# Mutating a minibinder against DarP

The target is the dual-action ribosomal maturation protein DarP from Pseudomonadota.

Target sequence: MPWDEETQEFIYAERPNKTLIKRELEGLQALIKRIIALPQVHFDEVPMSDDMREQFVLARRIERGALNRHIRYMSGRIHEEDMDAMVAVMDRQGLPQKAAVERLHRVEGWRDKLIAGDNALLTELVNTLPGCDVQYLRQMVRNANKEAKAKKSPKSARLLFKYLNELDEQQDKG

Starting binder, 72 residues: PPPPLSPEEARRRAKRLRIRIIARFALAEELGDGYGPDAEARARYREGKARYKDDPEALLRFFDEFIAYLEQ

Structure prediction before any mutation:
Amino acid sequence: MPWDEETQEFIYAERPNKTLIKRELEGLQALIKRIIALPQVHFDEVPMSDDMREQFVLARRIERGALNRHIRYMSGRIHEEDMDAMVAVMDRQGLPQKAAVERLHRVEGWRDKLIAGDNALLTELVNTLPGCDVQYLRQMVRNANKEAKAKKSPKSARLLFKYLNELDEQQDKG
Amino acid sequence: PPPPLSPEEARRRAKRLRIRIIARFALAEELGDGYGPDAEARARYREGKARYKDDPEALLRFFDEFIAYLEQ
Repeated sequence: MPWDEETQEFIYAERPNKTLIKRELEGLQALIKRIIALPQVHFDEVPMSDDMREQFVLARRIERGALNRHIRYMSGRIHEEDMDAMVAVMDRQGLPQKAAVERLHRVEGWRDKLIAGDNALLTELVNTLPGCDVQYLRQMVRNANKEAKAKKSPKSARLLFKYLNELDEQQDKG
Repeated sequence: PPPPLSPEEARRRAKRLRIRIIARFALAEELGDGYGPDAEARARYREGKARYKDDPEALLRFFDEFIAYLEQ
């Protein structure tokens, strides 16, 4: 699939759709940013061609001002790599797939029960998750309930999930 | 009904859809878990990819259906 250097897009033989192409580019750039941000030990495990590895090594050194341009350049070439193999390395660092789904559901359950007012769970989580801040949890629960009543975007519920997820991941590593 | 695709053409189209799926997962990861595909969706992708690996037309059909699933 040819890459168009001028537009920074793939040239699609059958159906050019500029909105879909733009979204795909944003996703490819997001993948590149995620690989750039990997700890060195995990970055070394990512399979890629020698040319692409050199591009990532350069990108990891580039200052903010030039980095976006370099990421756009890489996004036009990354489709030539085994992208499934790249993603597989990052997915393995998370958890085994079945356990990852169960962990996600567990954290979602914690979020929902806390928002529903389960104070016994709140106390349990503060005692079992290292670094858990009880006042932050209470604030996020209060804010989530306000947002739900006002029919606003569930910003605080998302932040609560993210916070609990980070704590749970740290516990599993620790 | 359209004519059957050659295996080579089916593989090329499946590769394009695979790029879209991978890009969509990467975008969702950047935006956070509350946006886009979750861990179950990623598991379905891996299972279907493995199940239809040696059948290009079935793989293409799976990717078409999977993209529609992701958009709903």

Every structure and outcome here comes from a model's prediction, and none from an experiment.

## The binder's loop and helix flanks

Problem: Identify the predicted impact on binding strength of Y to H at position 35 with D to N at position 64.

Solution: Predicted binding strength increases, and this variant becomes the parent. Neither binder position, 35 in a loop or 64 in helix 3, touches the target consistently before or after. The binder settles into a different pose, but the contacts do not explain the gain.

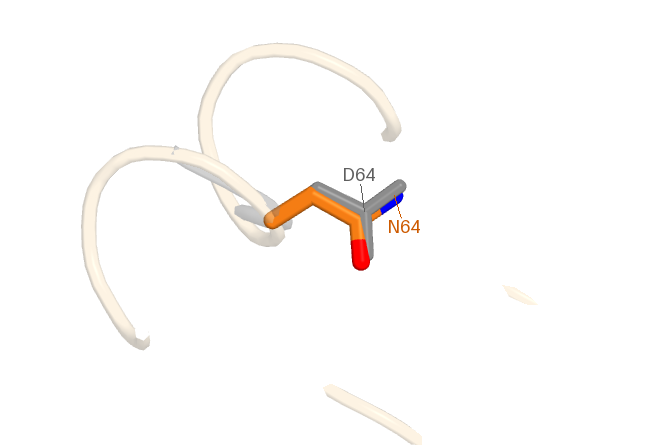
D to N at position 64, with the old binder overlaid on the new pose, the old side chain gray, the new one orange, and no target residue (blue in these close-ups) near enough to draw. Each close-up shows one of several predicted models, with close polar atoms joined by dashes; the text counts only contacts that most of the models share.

Problem: With K to R at position 15 and E to R at position 71, is the variant predicted to bind more tightly than the parent?

Solution: No, less tightly in the model, so the parent stays. Position 15, in helix 1, grazes target H79 either way. In helix 3, R71 trades a faint contact with target R23 for packing against target E5. The pose moves and binder A26 loses target A30, which may contribute to the decline.

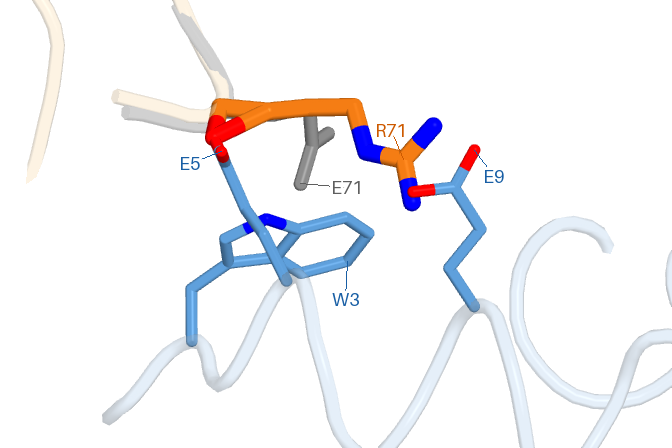
E to R at position 71 with target W3, E5 and E9, the old binder overlaid on the new pose.

Problem: Where is a variant with R to N at position 13 and K to S at position 15 predicted to stand relative to the parent?

Solution: Behind it in predicted binding, so it is dropped. Binder R13, in helix 1, forms a salt bridge with target E14, while K15 brushes target H79. Both contacts vanish and the pose changes. Short, neutral side chains plausibly lack the reach and charge these sites use.

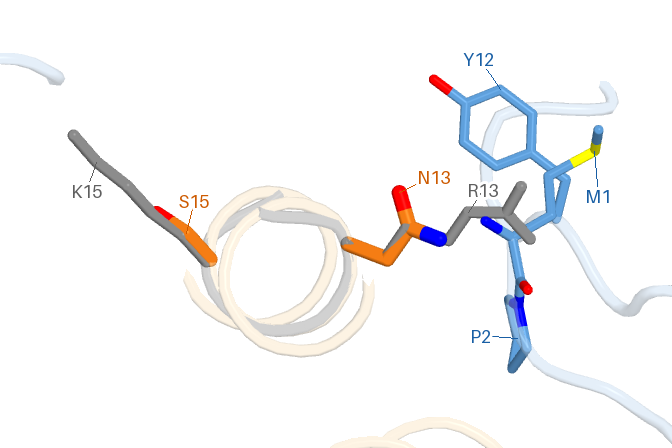
R to N at position 13 and K to S at position 15 with target M1, P2 and Y12, the old binder overlaid on the new pose.

## Helix 1 and its surroundings

Problem: Rate A to I at position 26, K to L at position 49 and E to N at position 71 together as positive, negative or null for predicted affinity.

Solution: Strongly negative, most likely, and the parent stays. The model cannot place this variant reliably, so its contacts are unknown. In the parent, A26 in helix 1 nestles against target A30 and L31, K49 in helix 2 pairs with target D84, and E71 skims target R23. Branched isoleucine may crowd the alanine site, and leucine cannot form a salt bridge.

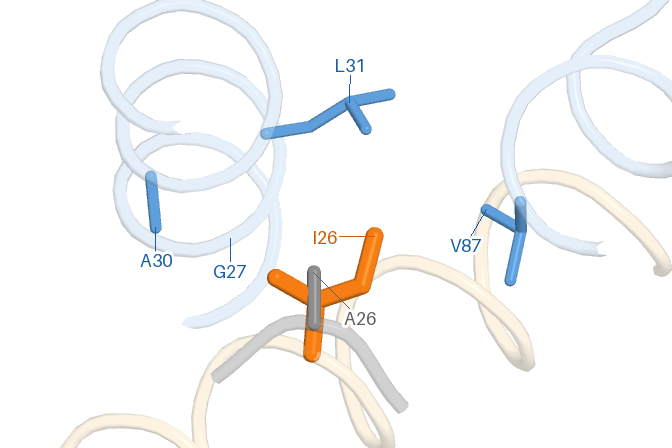
A to I at position 26 with target G27, A30, L31 and V87.

Problem: Weaker or stronger in the model: the binder with R to H at position 24, G to P at position 36 and A to S at position 68?

Solution: Stronger, as predicted, and all three mutations pass into the new parent. Binder R24, in helix 1, sits near the likewise positive target R23. The shorter, mostly neutral H24 makes no lasting contact and probably relieves that repulsion. Positions 36 (loop) and 68 (helix 3) stay clear of the target, though proline may stiffen the loop. In the altered pose, binder R42 gains a salt bridge with target D91. The credit cannot be divided among the mutations.

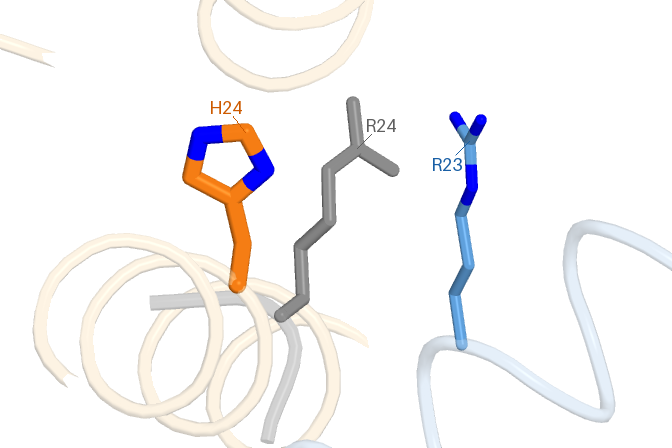
R to H at position 24 with target R23.

Problem: Assume R to H at position 20 and H to A at position 35 are introduced. Is binding predicted to drop?

Solution: No, it is predicted to stay about level, and the parent is retained. Where R20 in helix 1 only grazes target E24, H20 packs against it and forms a hydrogen bond. Position 35 still has no stable contact. The pose moves and binder R42 loses its bridge to target D91, so gain and loss may cancel.

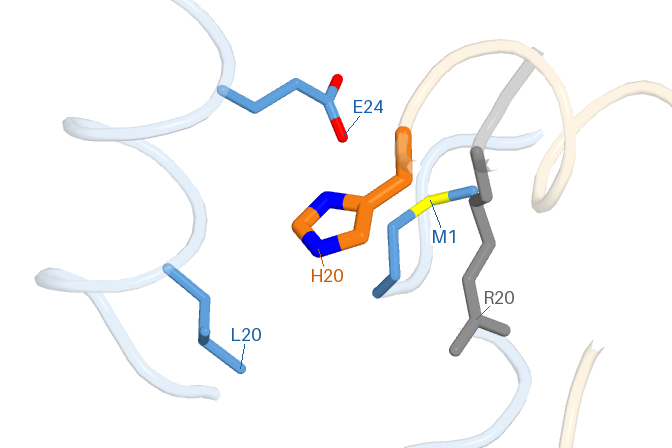
R to H at position 20 with target M1, L20 and E24.

## The central face of helix 1

Problem: Identify the predicted impact of I to L at position 19, E to L at position 29 and E to A at position 30.

Solution: Predicted binding strength falls sharply, and the variant is discarded. No trustworthy pose emerges. In the parent, I19 rests on target H79, while E29 and E30 form salt bridges with target R34 and K33, respectively. Removing both acids presumably leaves this basic patch without partners, although the reshaped side chain at 19 may also matter.

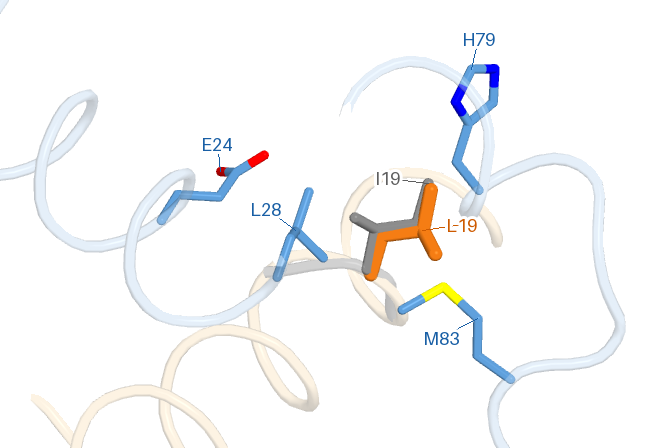
I to L at position 19 with target E24, L28, H79 and M83, the variant overlaid on the parent's pose.

Problem: Is the variant with I to L at position 19, A to K at position 26 and L to F at position 27 predicted to bind more tightly than the parent?

Solution: No, far less tightly in the model, and the parent stays. The binder's placement is again uncertain. The parent sets I19 against target H79, A26 against target G27 and L31, and L27 against target R23 and E26. A target glycine lets helices approach closely, probably leaving little room for lysine. Leucine at 19, shared with the previous variant, is also a suspect.

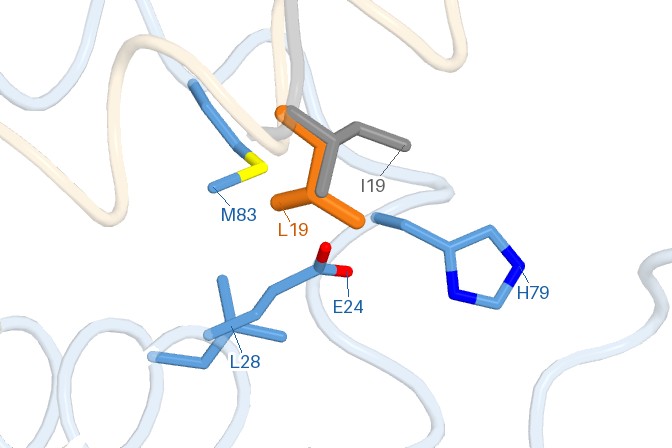
I to L at position 19 with target E24, L28, H79 and M83, the variant overlaid on the parent's pose.

Problem: Where does the model put K to Y at position 15, I to Y at position 19 and I to M at position 22 relative to the parent?

Solution: Far behind in predicted binding, with no dependable pose, so nothing carries forward. In the parent, K15 skims target H79, I19 packs against it, and I22 lies on target M83 and D84. Isoleucine's compact, branched shape may suit this surface better than a bulky ring or flexible methionine, but no mutation is tested alone.

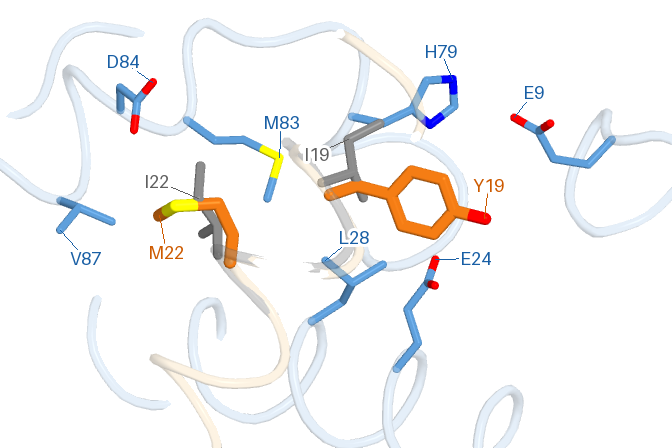
I to Y at position 19 and I to M at position 22 with target E9, E24, L28, H79, M83, D84 and V87, the variant overlaid on the parent's pose.

## The target's N-terminal loop and the D84 region

Problem: Rate A to P at position 39 with L to F at position 60 as positive, negative or null for predicted affinity.

Solution: Positive, most likely, and this variant becomes the parent. Neither original residue holds a contact. Now P39 in helix 2 brushes target V101, and F60 in helix 3 brushes target E14. As the pose adjusts, binder R13 regains its salt bridge with target E14, while binder R20 hydrogen-bonds to the backbone of target A13 and packs against target P16. The benefit may be largely indirect, through this grip on the target's loop.

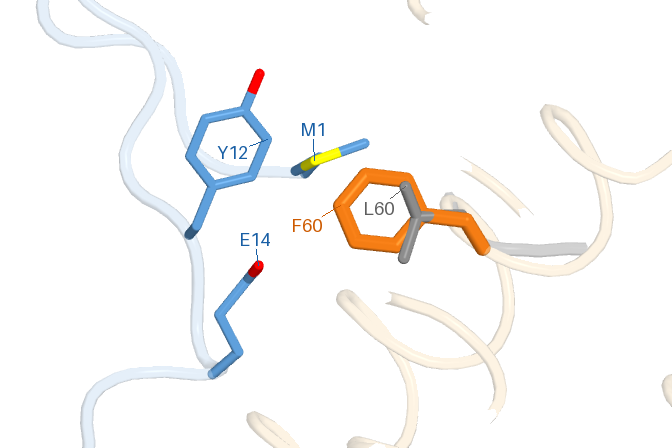
L to F at position 60 with target M1, Y12 and E14, the old binder overlaid on the new pose.

Problem: Weaker or stronger in the model: the binder with Y to F at position 45 and E to R at position 71?

Solution: Predicted weaker, so the parent stays. Binder Y45, in helix 2, hydrogen-bonds to target D84, whereas F45 lacks the hydroxyl and only grazes it. Position 71 moves from target L20 to target E14. In the new pose, binder P2 and P3 meet target W3 and binder N64 meets target Y12, but binder R13 and R20 lose their loop contacts. The new packing apparently does not repay these losses.

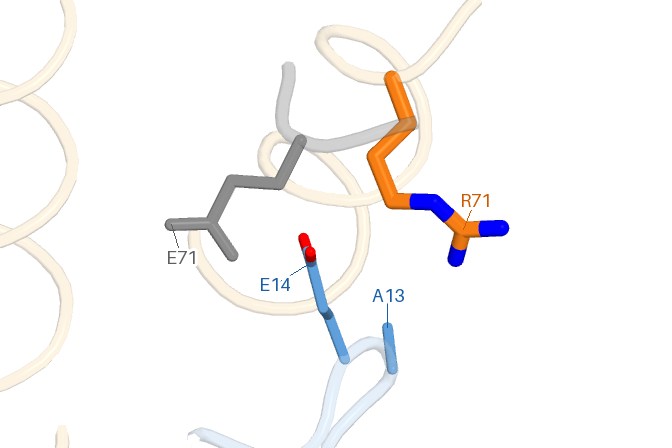
E to R at position 71 with target A13 and E14, the old binder overlaid on the new pose.

Problem: Assume K to R at position 15 and F to A at position 25 are introduced. Is binding predicted to drop?

Solution: Yes, it is predicted to drop steeply, and the variant is set aside. Binder R15 brushes target E80 as well as H79, and binder R46 gains a salt bridge with target D91, while binder A26 loses target G27. These changes hardly explain so large a fall. Position 25, in helix 1, has no regular target contact with either residue, so its ring may instead support the binder's own fold.

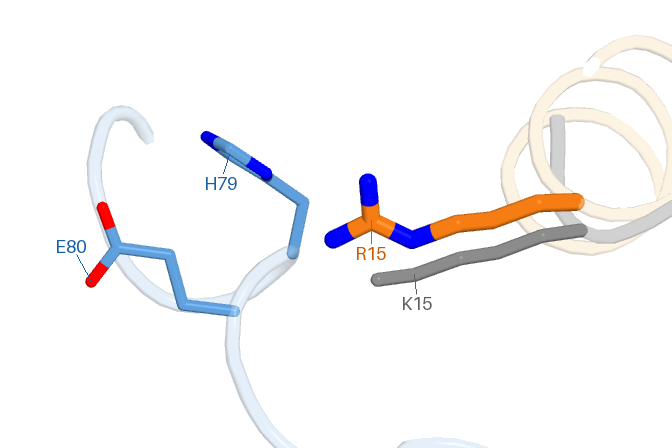
K to R at position 15 with target H79 and E80.

Problem: Identify the predicted impact of E to G at position 40 with K to L at position 49.

Solution: Predicted binding strength decreases, and the parent stays. Binder K49 packs against target D84 and forms a salt bridge with it, whereas L49 scarcely reaches it. That lost pairing is a likely cause, consistent with the earlier L49 variant. Position 40 makes no stable contact either way, but glycine could loosen helix 2.

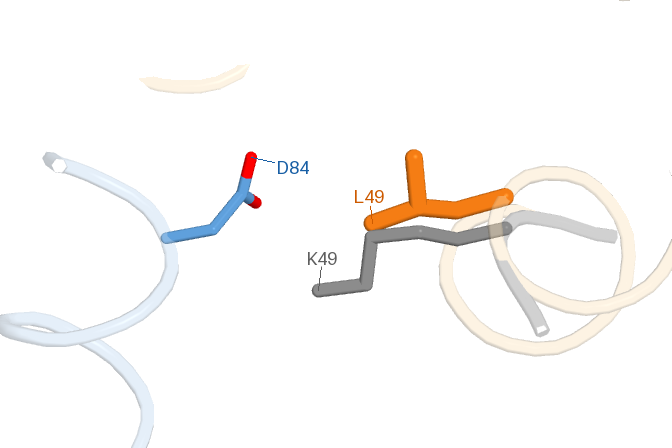
K to L at position 49 with target D84.

Problem: Is the variant with R to H at position 18, R to I at position 20 and E to L at position 30 predicted to bind more tightly than the parent?

Solution: No, much less tightly in the model, so it is dropped. Binder H18 and L30, both in helix 1, still touch target D84 and A30, respectively, but the salt bridges to target D84 and K33 disappear. Binder I20 rests on target E24 instead of holding target A13 and P16. The pose changes and binder I19 gains target L28, yet packing seems a poor substitute for these polar links.

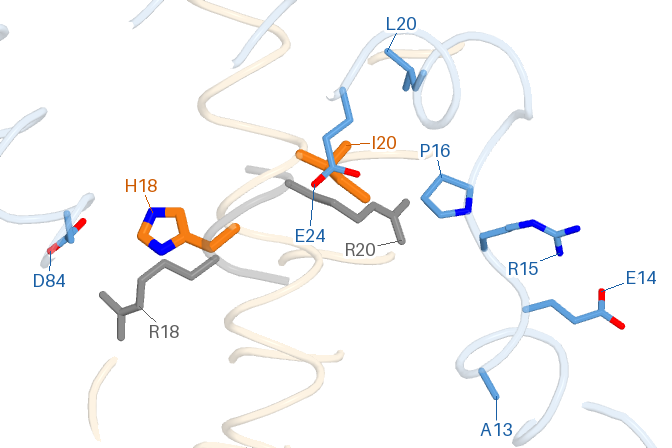
R to I at position 20 and R to H at position 18 with target A13, E14, R15, P16, L20, E24 and D84.

Problem: Where does the model put K to R at position 15 with E to R at position 71 relative to the current parent?

Solution: Behind it in predicted binding, as with the earlier parent, so neither mutation is kept. Binder R15 loses the light touch on target H79, and R71 leaves target L20 for a salt bridge with target E14. In the changed pose, binder R20 also pairs with target E14, and binder P3 meets target W3. However, binder R13 loses its bridge and R20 releases target A13 and P16. The new bridges appear to displace a better arrangement.

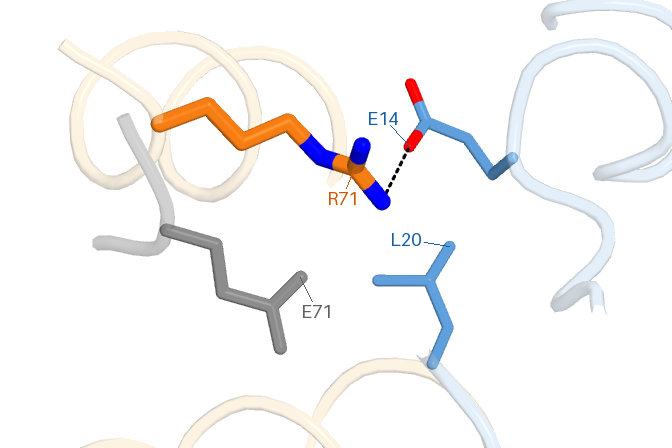
E to R at position 71 with target E14 and L20.

## What DarP wants from a binder

The best design carries H24, H35, P36, P39, F60, N64 and S68. It is predicted to bind far better than the start, with a confidently modelled interface.

Final sequence: PPPPLSPEEARRRAKRLRIRIIAHFALAEELGDGHPPDPEARARYREGKARYKDDPEALFRFFNEFISYLEQ

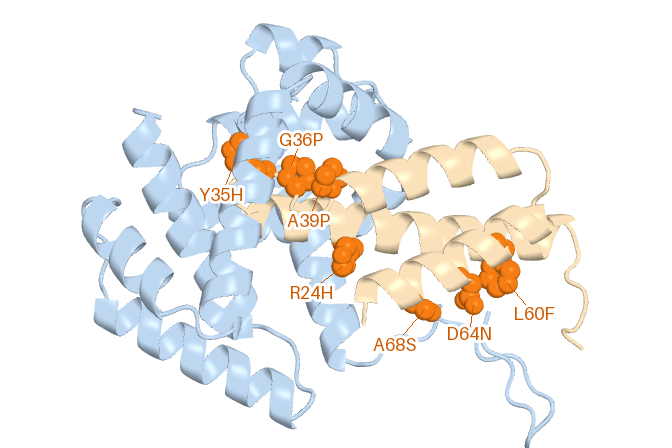
The final complex, with the target pale blue, the binder pale orange and side chains that differ from the start as orange spheres.

The predictions favor a closely fitted helix 1: isoleucines at binder 19 and 22 against target H79, M83 and D84, small alanines at 23 and 26 against target G27, L28 and L31, and leucine at 27 against target R23 and E26.

Around this face, they favor complementary polar groups. Binder R18, K49 and the Y45 hydroxyl engage target D84, and binder E29 and E30 pair with target R34 and K33. Binder R13 and R20 hold the target's loop at A13, E14 and P16, while binder E71 rests on target L20.

The predictions argue against enlarging position 26, replacing the isoleucines, stripping the polar partners, trimming F25, or placing arginine at 24 or 71. Because every variant combines mutations, each single-position preference remains an inference.